The target is ferrous iron uptake system protein A from Flavobacteriales.

Target sequence: MTLTVNKMKRGEKYLIKEVNTEMLPIKLLELGCLPGNEIKLVEIAPLGDPFYLIINDIHLAIRKEMGQYIEIEPCKSTTNE

Starting antibody Fv, with heavy (HC) and light (LC) chains each numbered sequentially: VH: QVQLQQSGAELVRPGTSVKISCKASGYTFTNHFMGWVKQRPGHGLEWIGDIYNLLGYTNYNEKFKGKATLTADTSSSTAYMQLSSLTSEDSAVYFCATSVDSDLYWGQGTTLTVSS VL: DIQMTQSSSSFSVSLGDRTTITCKASEDVDGDLAWFQQKPGNAPRLLISGASKLQTGVPSRFSGSGSGKDYTLSITSLQTEDVATYYCQQSKSTPTTFGGGTKLEIK

This is the structural model for those sequences.
Amino acid sequence: MTLTVNKMKRGEKYLIKEVNTEMLPIKLLELGCLPGNEIKLVEIAPLGDPFYLIINDIHLAIRKEMGQYIEIEPCKSTTNE
Amino acid sequence: QVQLQQSGAELVRPGTSVKISCKASGYTFTNHFMGWVKQRPGHGLEWIGDIYNLLGYTNYNEKFKGKATLTADTSSSTAYMQLSSLTSEDSAVYFCATSVDSDLYWGQGTTLTVSS
Amino acid sequence: DIQMTQSSSSFSVSLGDRTTITCKASEDVDGDLAWFQQKPGNAPRLLISGASKLQTGVPSRFSGSGSGKDYTLSITSLQTEDVATYYCQQSKSTPTTFGGGTKLEIK
Repeated sequence: MTLTVNKMKRGEKYLIKEVNTEMLPIKLLELGCLPGNEIKLVEIAPLGDPFYLIINDIHLAIRKEMGQYIEIEPCKSTTNE
Repeated sequence: QVQLQQSGAELVRPGTSVKISCKASGYTFTNHFMGWVKQRPGHGLEWIGDIYNLLGYTNYNEKFKGKATLTADTSSSTAYMQLSSLTSEDSAVYFCATSVDSDLYWGQGTTLTVSS
Repeated sequence: DIQMTQSSSSFSVSLGDRTTITCKASEDVDGDLAWFQQKPGNAPRLLISGASKLQTGVPSRFSGSGSGKDYTLSITSLQTEDVATYYCQQSKSTPTTFGGGTKLEIK
């Protein structure tokens, strides 16, 4: 079961798990679209594409065409002491 | 009480430009996209583009690049679409739309007639 | 661009009857499919998102189904206020595109 950017919930934070470096523009990789970085969906355009994201404080608009190549996982909810 | 109020109908000549406004109220304008849609009889609905109001990020349908220019004025909570080099094919009803809390809201539409 | 085809441009239905409106995509849209209702002089109204998710305030007589390239809007127990043109819309791929519309009339 692969969870990608295209299936994020608005306002929730995720971690980037894996990216398809062959399919993504190098500029996205350079801006921090890489495994381990935090990603948040801020808003979706009125007709469902594109997505407005924040990746490690960098503001991006990304189309679903690219979002499918960014695998994510929910941020861990752990009780830490 | 989200409302989008568009500017009034326009009758213009070919080769000119027009700027259609969409004034938003009832929500935080800056944190949302504004989308624009064209509707002509016989052609249905066409997506023109979107703008993220706070940052001015635009995403255009390739078909409308060079025809439409989207801007937003955060101080007046108003989005604009300028259409340039008008032809009769630009005669249509134009709508603005926004999504707020997963609900979709539309302006009332602006009728543009391009006539010689 | 993904082309959205609504094979019927119009048809007439009796009050209280069940009707269906179909929409075919030129490519798999993976359920990223919406249905809109539009009455003359008004903006479109979103009825269904994600192929089957009924929007707030939309009567339960409306439902959506389908997958892949083939999608259906169903209206049970047709009411007079359901007279409108219905559009499908895909948001899988840029540019987002609409079907040509299906005008629903009462016999």

All structures and outcomes here are computed predictions of the complex, and none has been measured.

## HC 32 and LC 96

What happens if we begin with HC H32G + LC T96Q? The design ranks better than the start and becomes the current lead.

In CDR-L3, threonine packed against the target's L47. The longer glutamine keeps that contact and hydrogen bonds to the backbone of D49. In CDR-H1, histidine only grazed the target's E43, and glycine only grazes its Y52. Elsewhere, HC F33 picks up the target's F51, HC A97 meets P46, and the HC D101 backbone bonds to E43. The glutamine's bond is a plausible cause, but the two substitutions cannot be credited separately.

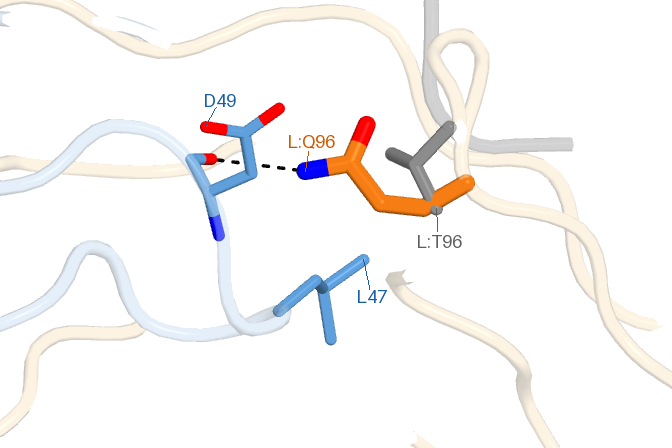
LC T96Q beside target L47 and D49, with the old side chain gray, the new one orange and target residues blue. Throughout, dashed lines are the polar contacts of just the one model drawn; the discussion ignores those that don't recur across predictions.

## HC 31

Does an acid in CDR-H1, HC N31E, make a difference? The ranking hardly moves, and the current lead stays.

Asparagine brushed the target's V42, E43 and Y52, whereas glutamate packs on that tyrosine. A contact at the rim can apparently be gained without counting for much.

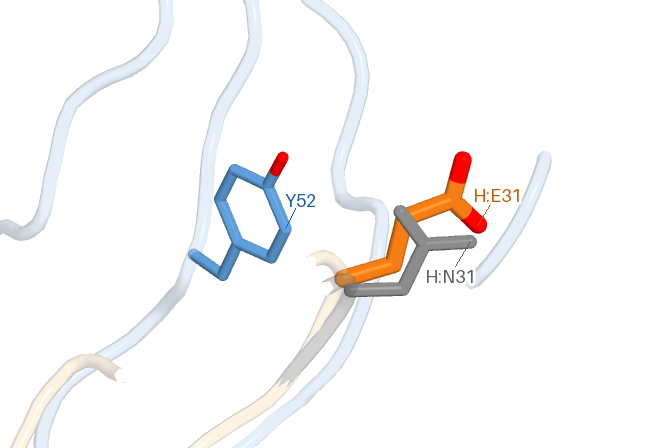
HC N31E next to target Y52.

## HC 99

What should we expect from HC S99R in CDR-H3? It is predicted to boost binding, and we carry it forward.

Serine scarcely reached the target's E43, I44 and P46. Arginine lies along the stretch from E43 to P46 and hydrogen bonds to the backbone of A45 and P46. The HC S102 backbone also bonds to E43, although LC T94 loses its bond to D49. A long, positive side chain probably suits this spot because it fills unused space near an acidic residue.

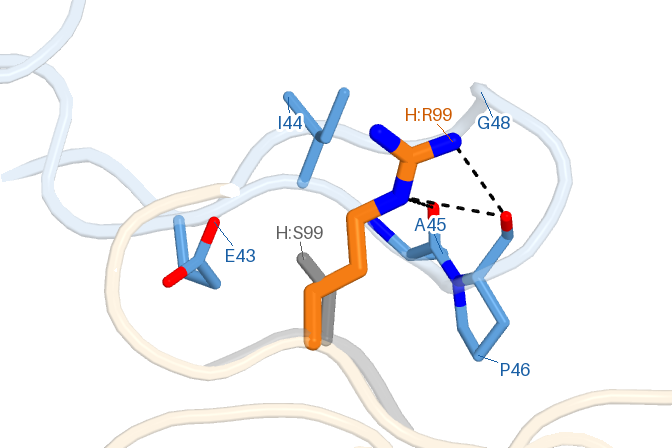
HC S99R with target E43, I44, A45, P46 and G48.

## HC 32

With that arginine in place, how does restoring histidine through HC G32H fare? The modelled interaction gets weaker, so the current lead keeps glycine.

Glycine was barely in contact, while histidine packs on the target's E43. HC Y52 gains a hydrogen bond to the target's Y52 but leaves A61, and LC T94 recovers its bond to D49. These contacts do not readily explain the decline.

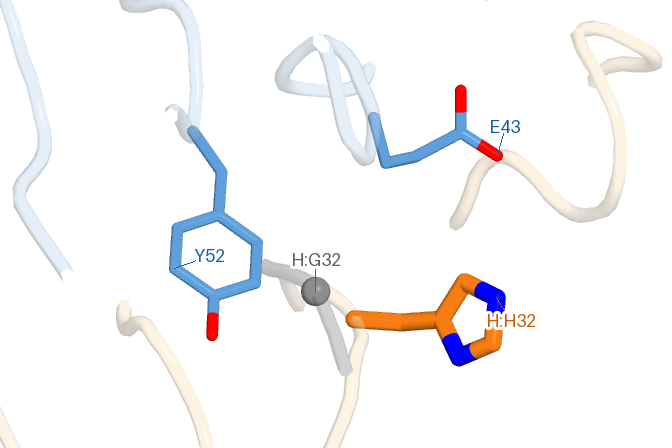
HC G32H near target E43 and Y52.

## HC 33

What comes of exchanging a CDR-H1 ring for a branched chain, HC F33I? The prediction is about level, and phenylalanine remains.

The ring covered the target's I44, A45, P50, F51, Y52 and A61. Isoleucine keeps A45 and Y52 and takes up E43 and P46. HC Y52 moves from A61 to the target's V42 and H59, while HC A97 and HC D101 lose packing contacts. This largely nonpolar patch seems to accept either hydrophobic shape.

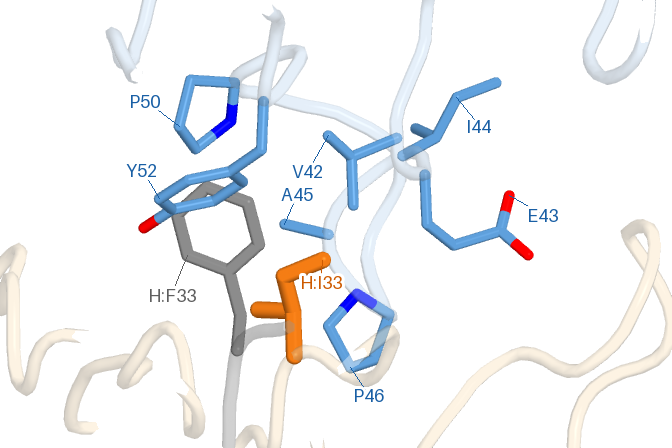
HC F33I with target V42, E43, I44, A45, P46, P50 and Y52.

## HC 99 again

How does lysine compare with arginine, in HC R99K? The two rank about equally, and we retain arginine.

Lysine still packs on the target's E43 and P46, but gives up I44, A45 and the backbone hydrogen bonds. Those bonds therefore look dispensable. Length and positive charge, which both residues have and serine lacks, are the likelier advantage.

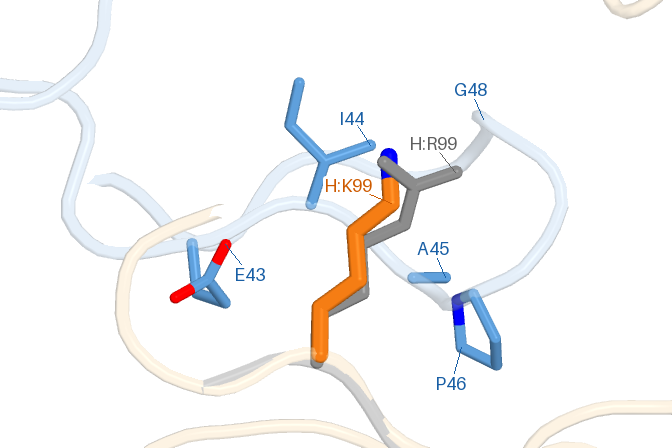
HC R99K alongside target E43, I44, A45, P46 and G48.

## HC 98

And what of the neighboring CDR-H3 position, with HC T98I? Predicted binding is essentially unchanged, as is the current lead.

Both side chains merely skim the target's P46, so the added hydrophobicity presumably has little to work on. Elsewhere, HC Y52 and LC T94 gain hydrogen bonds, while packing on the target's I44 and A61 is lost.

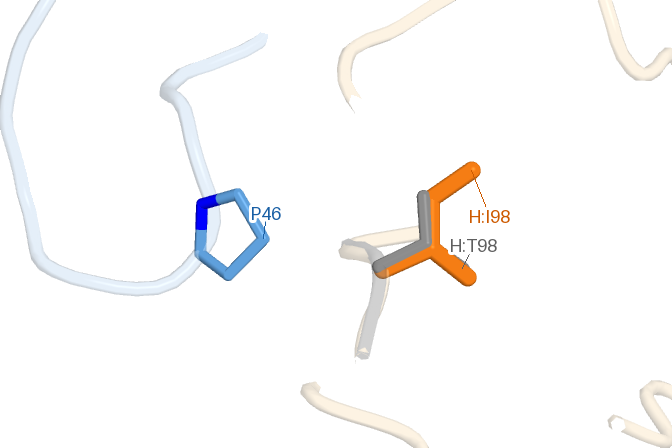
HC T98I near target P46.

## HC 32 with LC 96

Where does HC G32D + LC Q96L leave us? This design comes out behind in the prediction and is set aside.

Aspartate replaces a nearly uninvolved glycine and puts negative charge close to the target's E43. Leucine packs on L47 as glutamine did, but its side chain cannot bond to the D49 backbone. Packing on the target's A61, P46 and R10 also thins. Repulsion, the missing bond or both could be responsible.

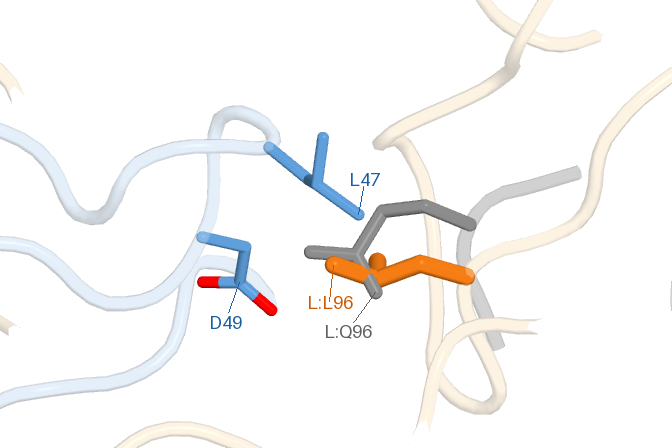
LC Q96L with target L47 and D49.

## HC 55

What does an aspartate do in CDR-H2, as HC L55D? The modelled interaction gets stronger, giving us a new current lead.

Leucine had only a glancing contact with the target's H59. Aspartate packs on the target's Y52 and hydrogen bonds to it. HC Y57 now meets A61, which HC F33 and HC Y52 relinquish, and HC F33 also leaves F51. A carboxylate is a good partner for a tyrosine hydroxyl, which may explain why it outdoes an underused leucine.

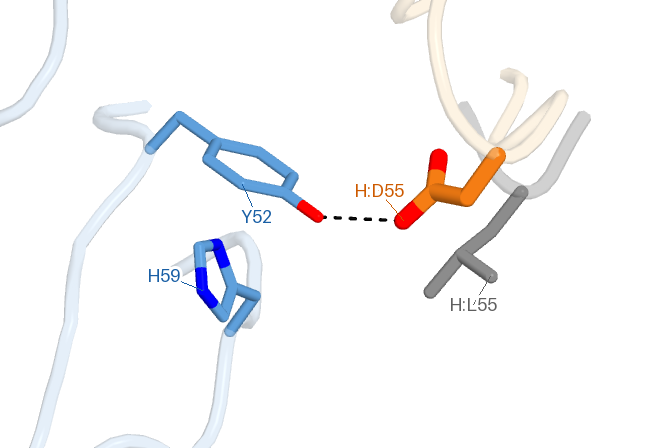
HC L55D beside target Y52 and H59.

## HC 104 and LC 96

How does the interface take HC L104I + LC Q96F? The design ranks far worse, and neither substitution is kept.

In CDR-H3, isoleucine packs on the target's P46 just as leucine did. Phenylalanine lies against L47 and D49 but lacks glutamine's backbone bond, and HC D55 stops packing on the target's Y52. Suspicion falls on the bulky ring beside a polar backbone, though it is not tested alone.

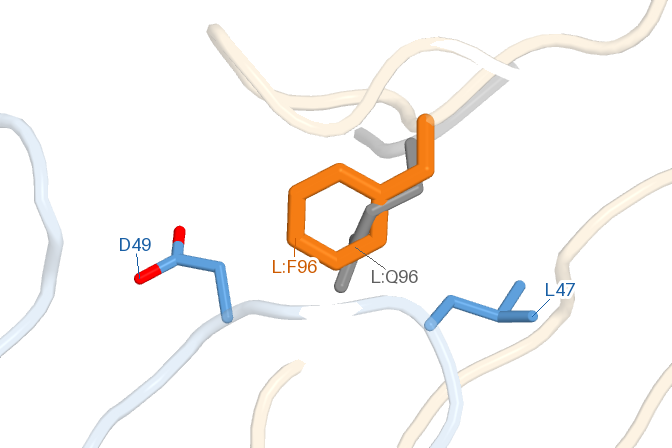
LC Q96F against target L47 and D49.

## Across the HC loops

What if we combine HC G35Y + D50R + Y57G + S102P? It is predicted to bind far worse, so the current lead stands.

No reliable binding arrangement emerges, leaving only the old contacts to reason from. HC G35 sat just within reach of the target's P46, and HC D50 packed on A45, so larger residues may crowd that loop. Glycine removes the HC Y57 ring that lay on A61. Proline restricts the HC S102 backbone, which bonded to E43. Any of these could be at fault.

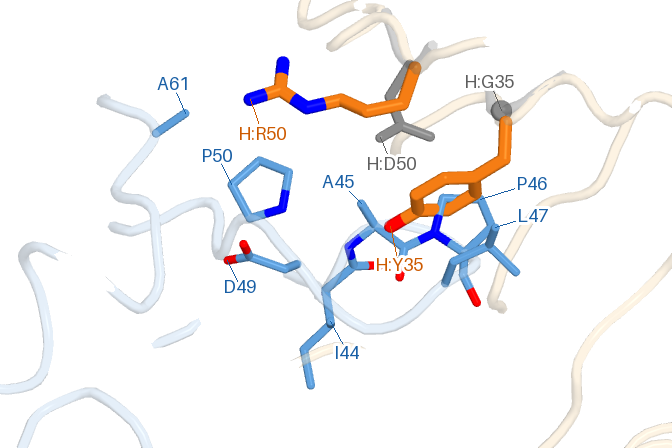
HC D50R and HC G35Y, with the variant laid onto the earlier design's pose, among target I44, A45, P46, L47, D49, P50 and A61.

## HC 32 revisited

Now that HC D55 is present, what does HC G32H do? It ranks about the same as the current lead and is not adopted.

Glycine has no consistent target contact here, and histidine only brushes the target's E43. The earlier penalty does not recur, suggesting that this position's effect depends on its surroundings.

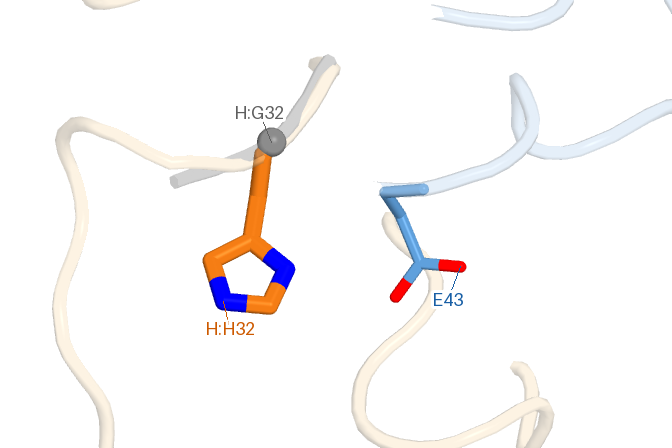
HC G32H near target E43.

## HC 31 revisited

And how does HC N31E behave in this background? The modelled interaction holds steady, and asparagine stays.

Either residue makes only faint contact with the target's V42 and E43, again consistent with a peripheral position.

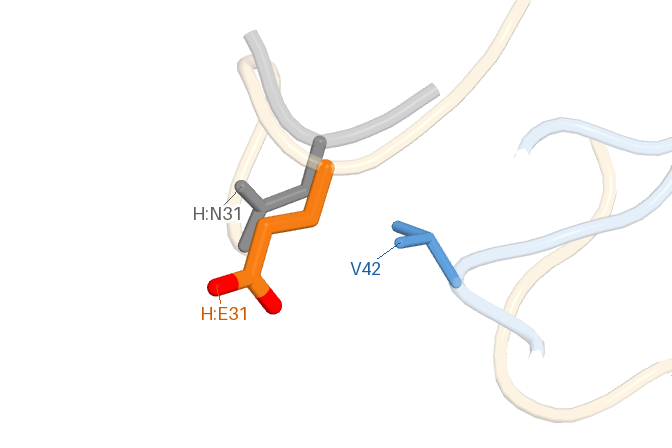
HC N31E near target V42.

## HC 31, 32, 52 and 104

What is the result of HC N31E + G32H + Y52W + L104I? The combination comes out ahead in the prediction and becomes the current lead.

In CDR-H2, tyrosine packed only on the target's Y52, while the broader tryptophan also covers V42 and E43. Histidine, replacing an uninvolved glycine, now packs on E43 and hydrogen bonds to it, as HC R99 withdraws from that residue. Glutamate stays marginal, and isoleucine preserves the P46 contact.

Tryptophan and histidine may cooperate around the target's E43, but no design isolates that pairing. Isoleucine's presence here also points toward LC Q96F as the cause of the earlier large drop.

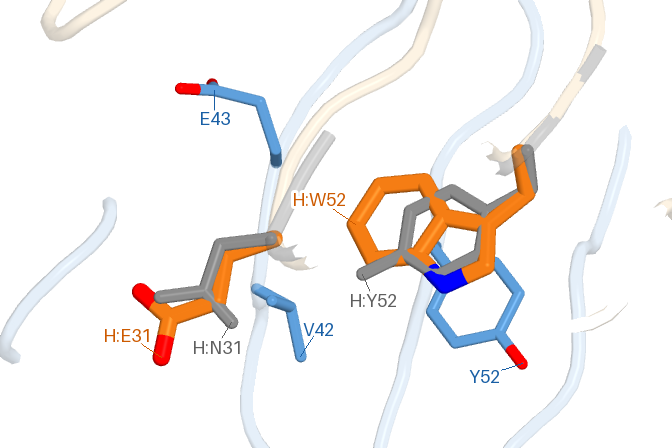
HC Y52W and HC N31E with target V42, E43 and Y52.

## A valine at HC 31

Does it matter if we remove the charge with HC E31V? The prediction shows no real difference, and glutamate is retained.

Valine grazes the target's V42 and E43 just as glutamate does. Amide, acid and hydrophobe all seem acceptable, probably because the position is so little engaged.

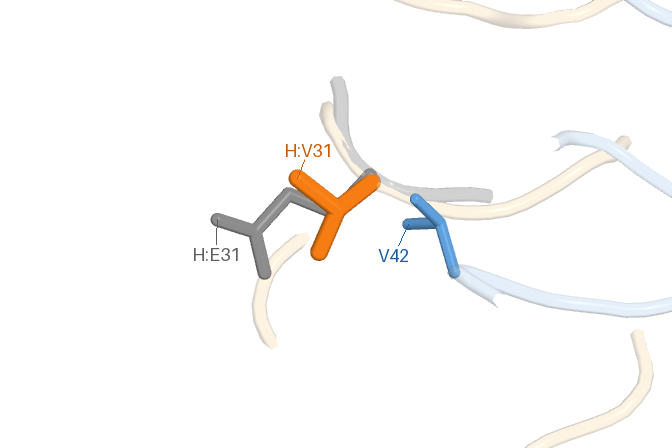
HC E31V near target V42.

## What the target wants

The best design overall carries HC N31E + Y52W + L55D + S99R + L104I and LC T96Q, with HC H32 restored. It ranks far better than the start, and its interface is predicted with confidence.

Final sequence: VH: QVQLQQSGAELVRPGTSVKISCKASGYTFTEHFMGWVKQRPGHGLEWIGDIWNLDGYTNYNEKFKGKATLTADTSSSTAYMQLSSLTSEDSAVYFCATRVDSDIYWGQGTTLTVSS VL: DIQMTQSSSSFSVSLGDRTTITCKASEDVDGDLAWFQQKPGNAPRLLISGASKLQTGVPSRFSGSGSGKDYTLSITSLQTEDVATYYCQQSKSTPQTFGGGTKLEIK

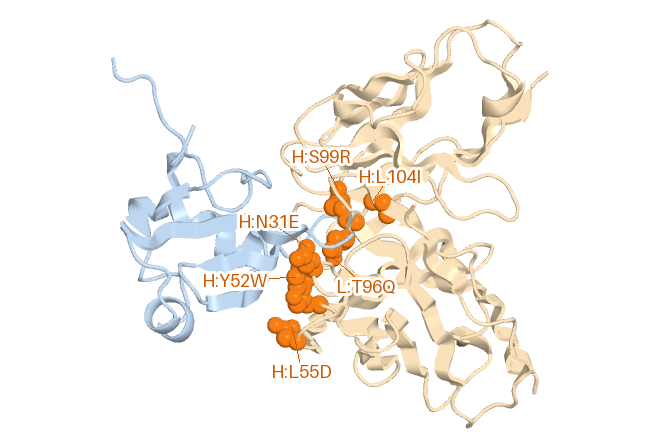
The final complex, with the target pale blue, the binder pale orange and side chains that differ from the start as orange spheres.

The predictions favor a binder that surrounds the target's loop from A45 to P50 and covers the adjoining strands. The clearest preferences are a long, positive side chain at HC 99, against P46, and aspartate at HC 55, bonded to the target's Y52. Glutamine at LC 96, which reaches the D49 backbone, and HC W52 with HC H32, around E43, are favored as parts of combinations. HC 33 accepts phenylalanine or isoleucine, and HC 104 appears to accept leucine or isoleucine.

Positions that were never varied also carry the modelled interface. HC W47, LC Q89 and LC F98 enclose the target's L47, LC D32 and LC S91 hold K64, HC N59 bonds to R63, and HC D101 forms a salt bridge with R10.

The predictions offer little reward for the changes tried at HC 31 or HC 98. With less certainty, since the substitutions came in groups, they argue against an acid at HC 32, leucine or phenylalanine at LC 96, and adding bulk at HC 35 and HC 50 while stripping HC Y57 and putting proline at HC 102.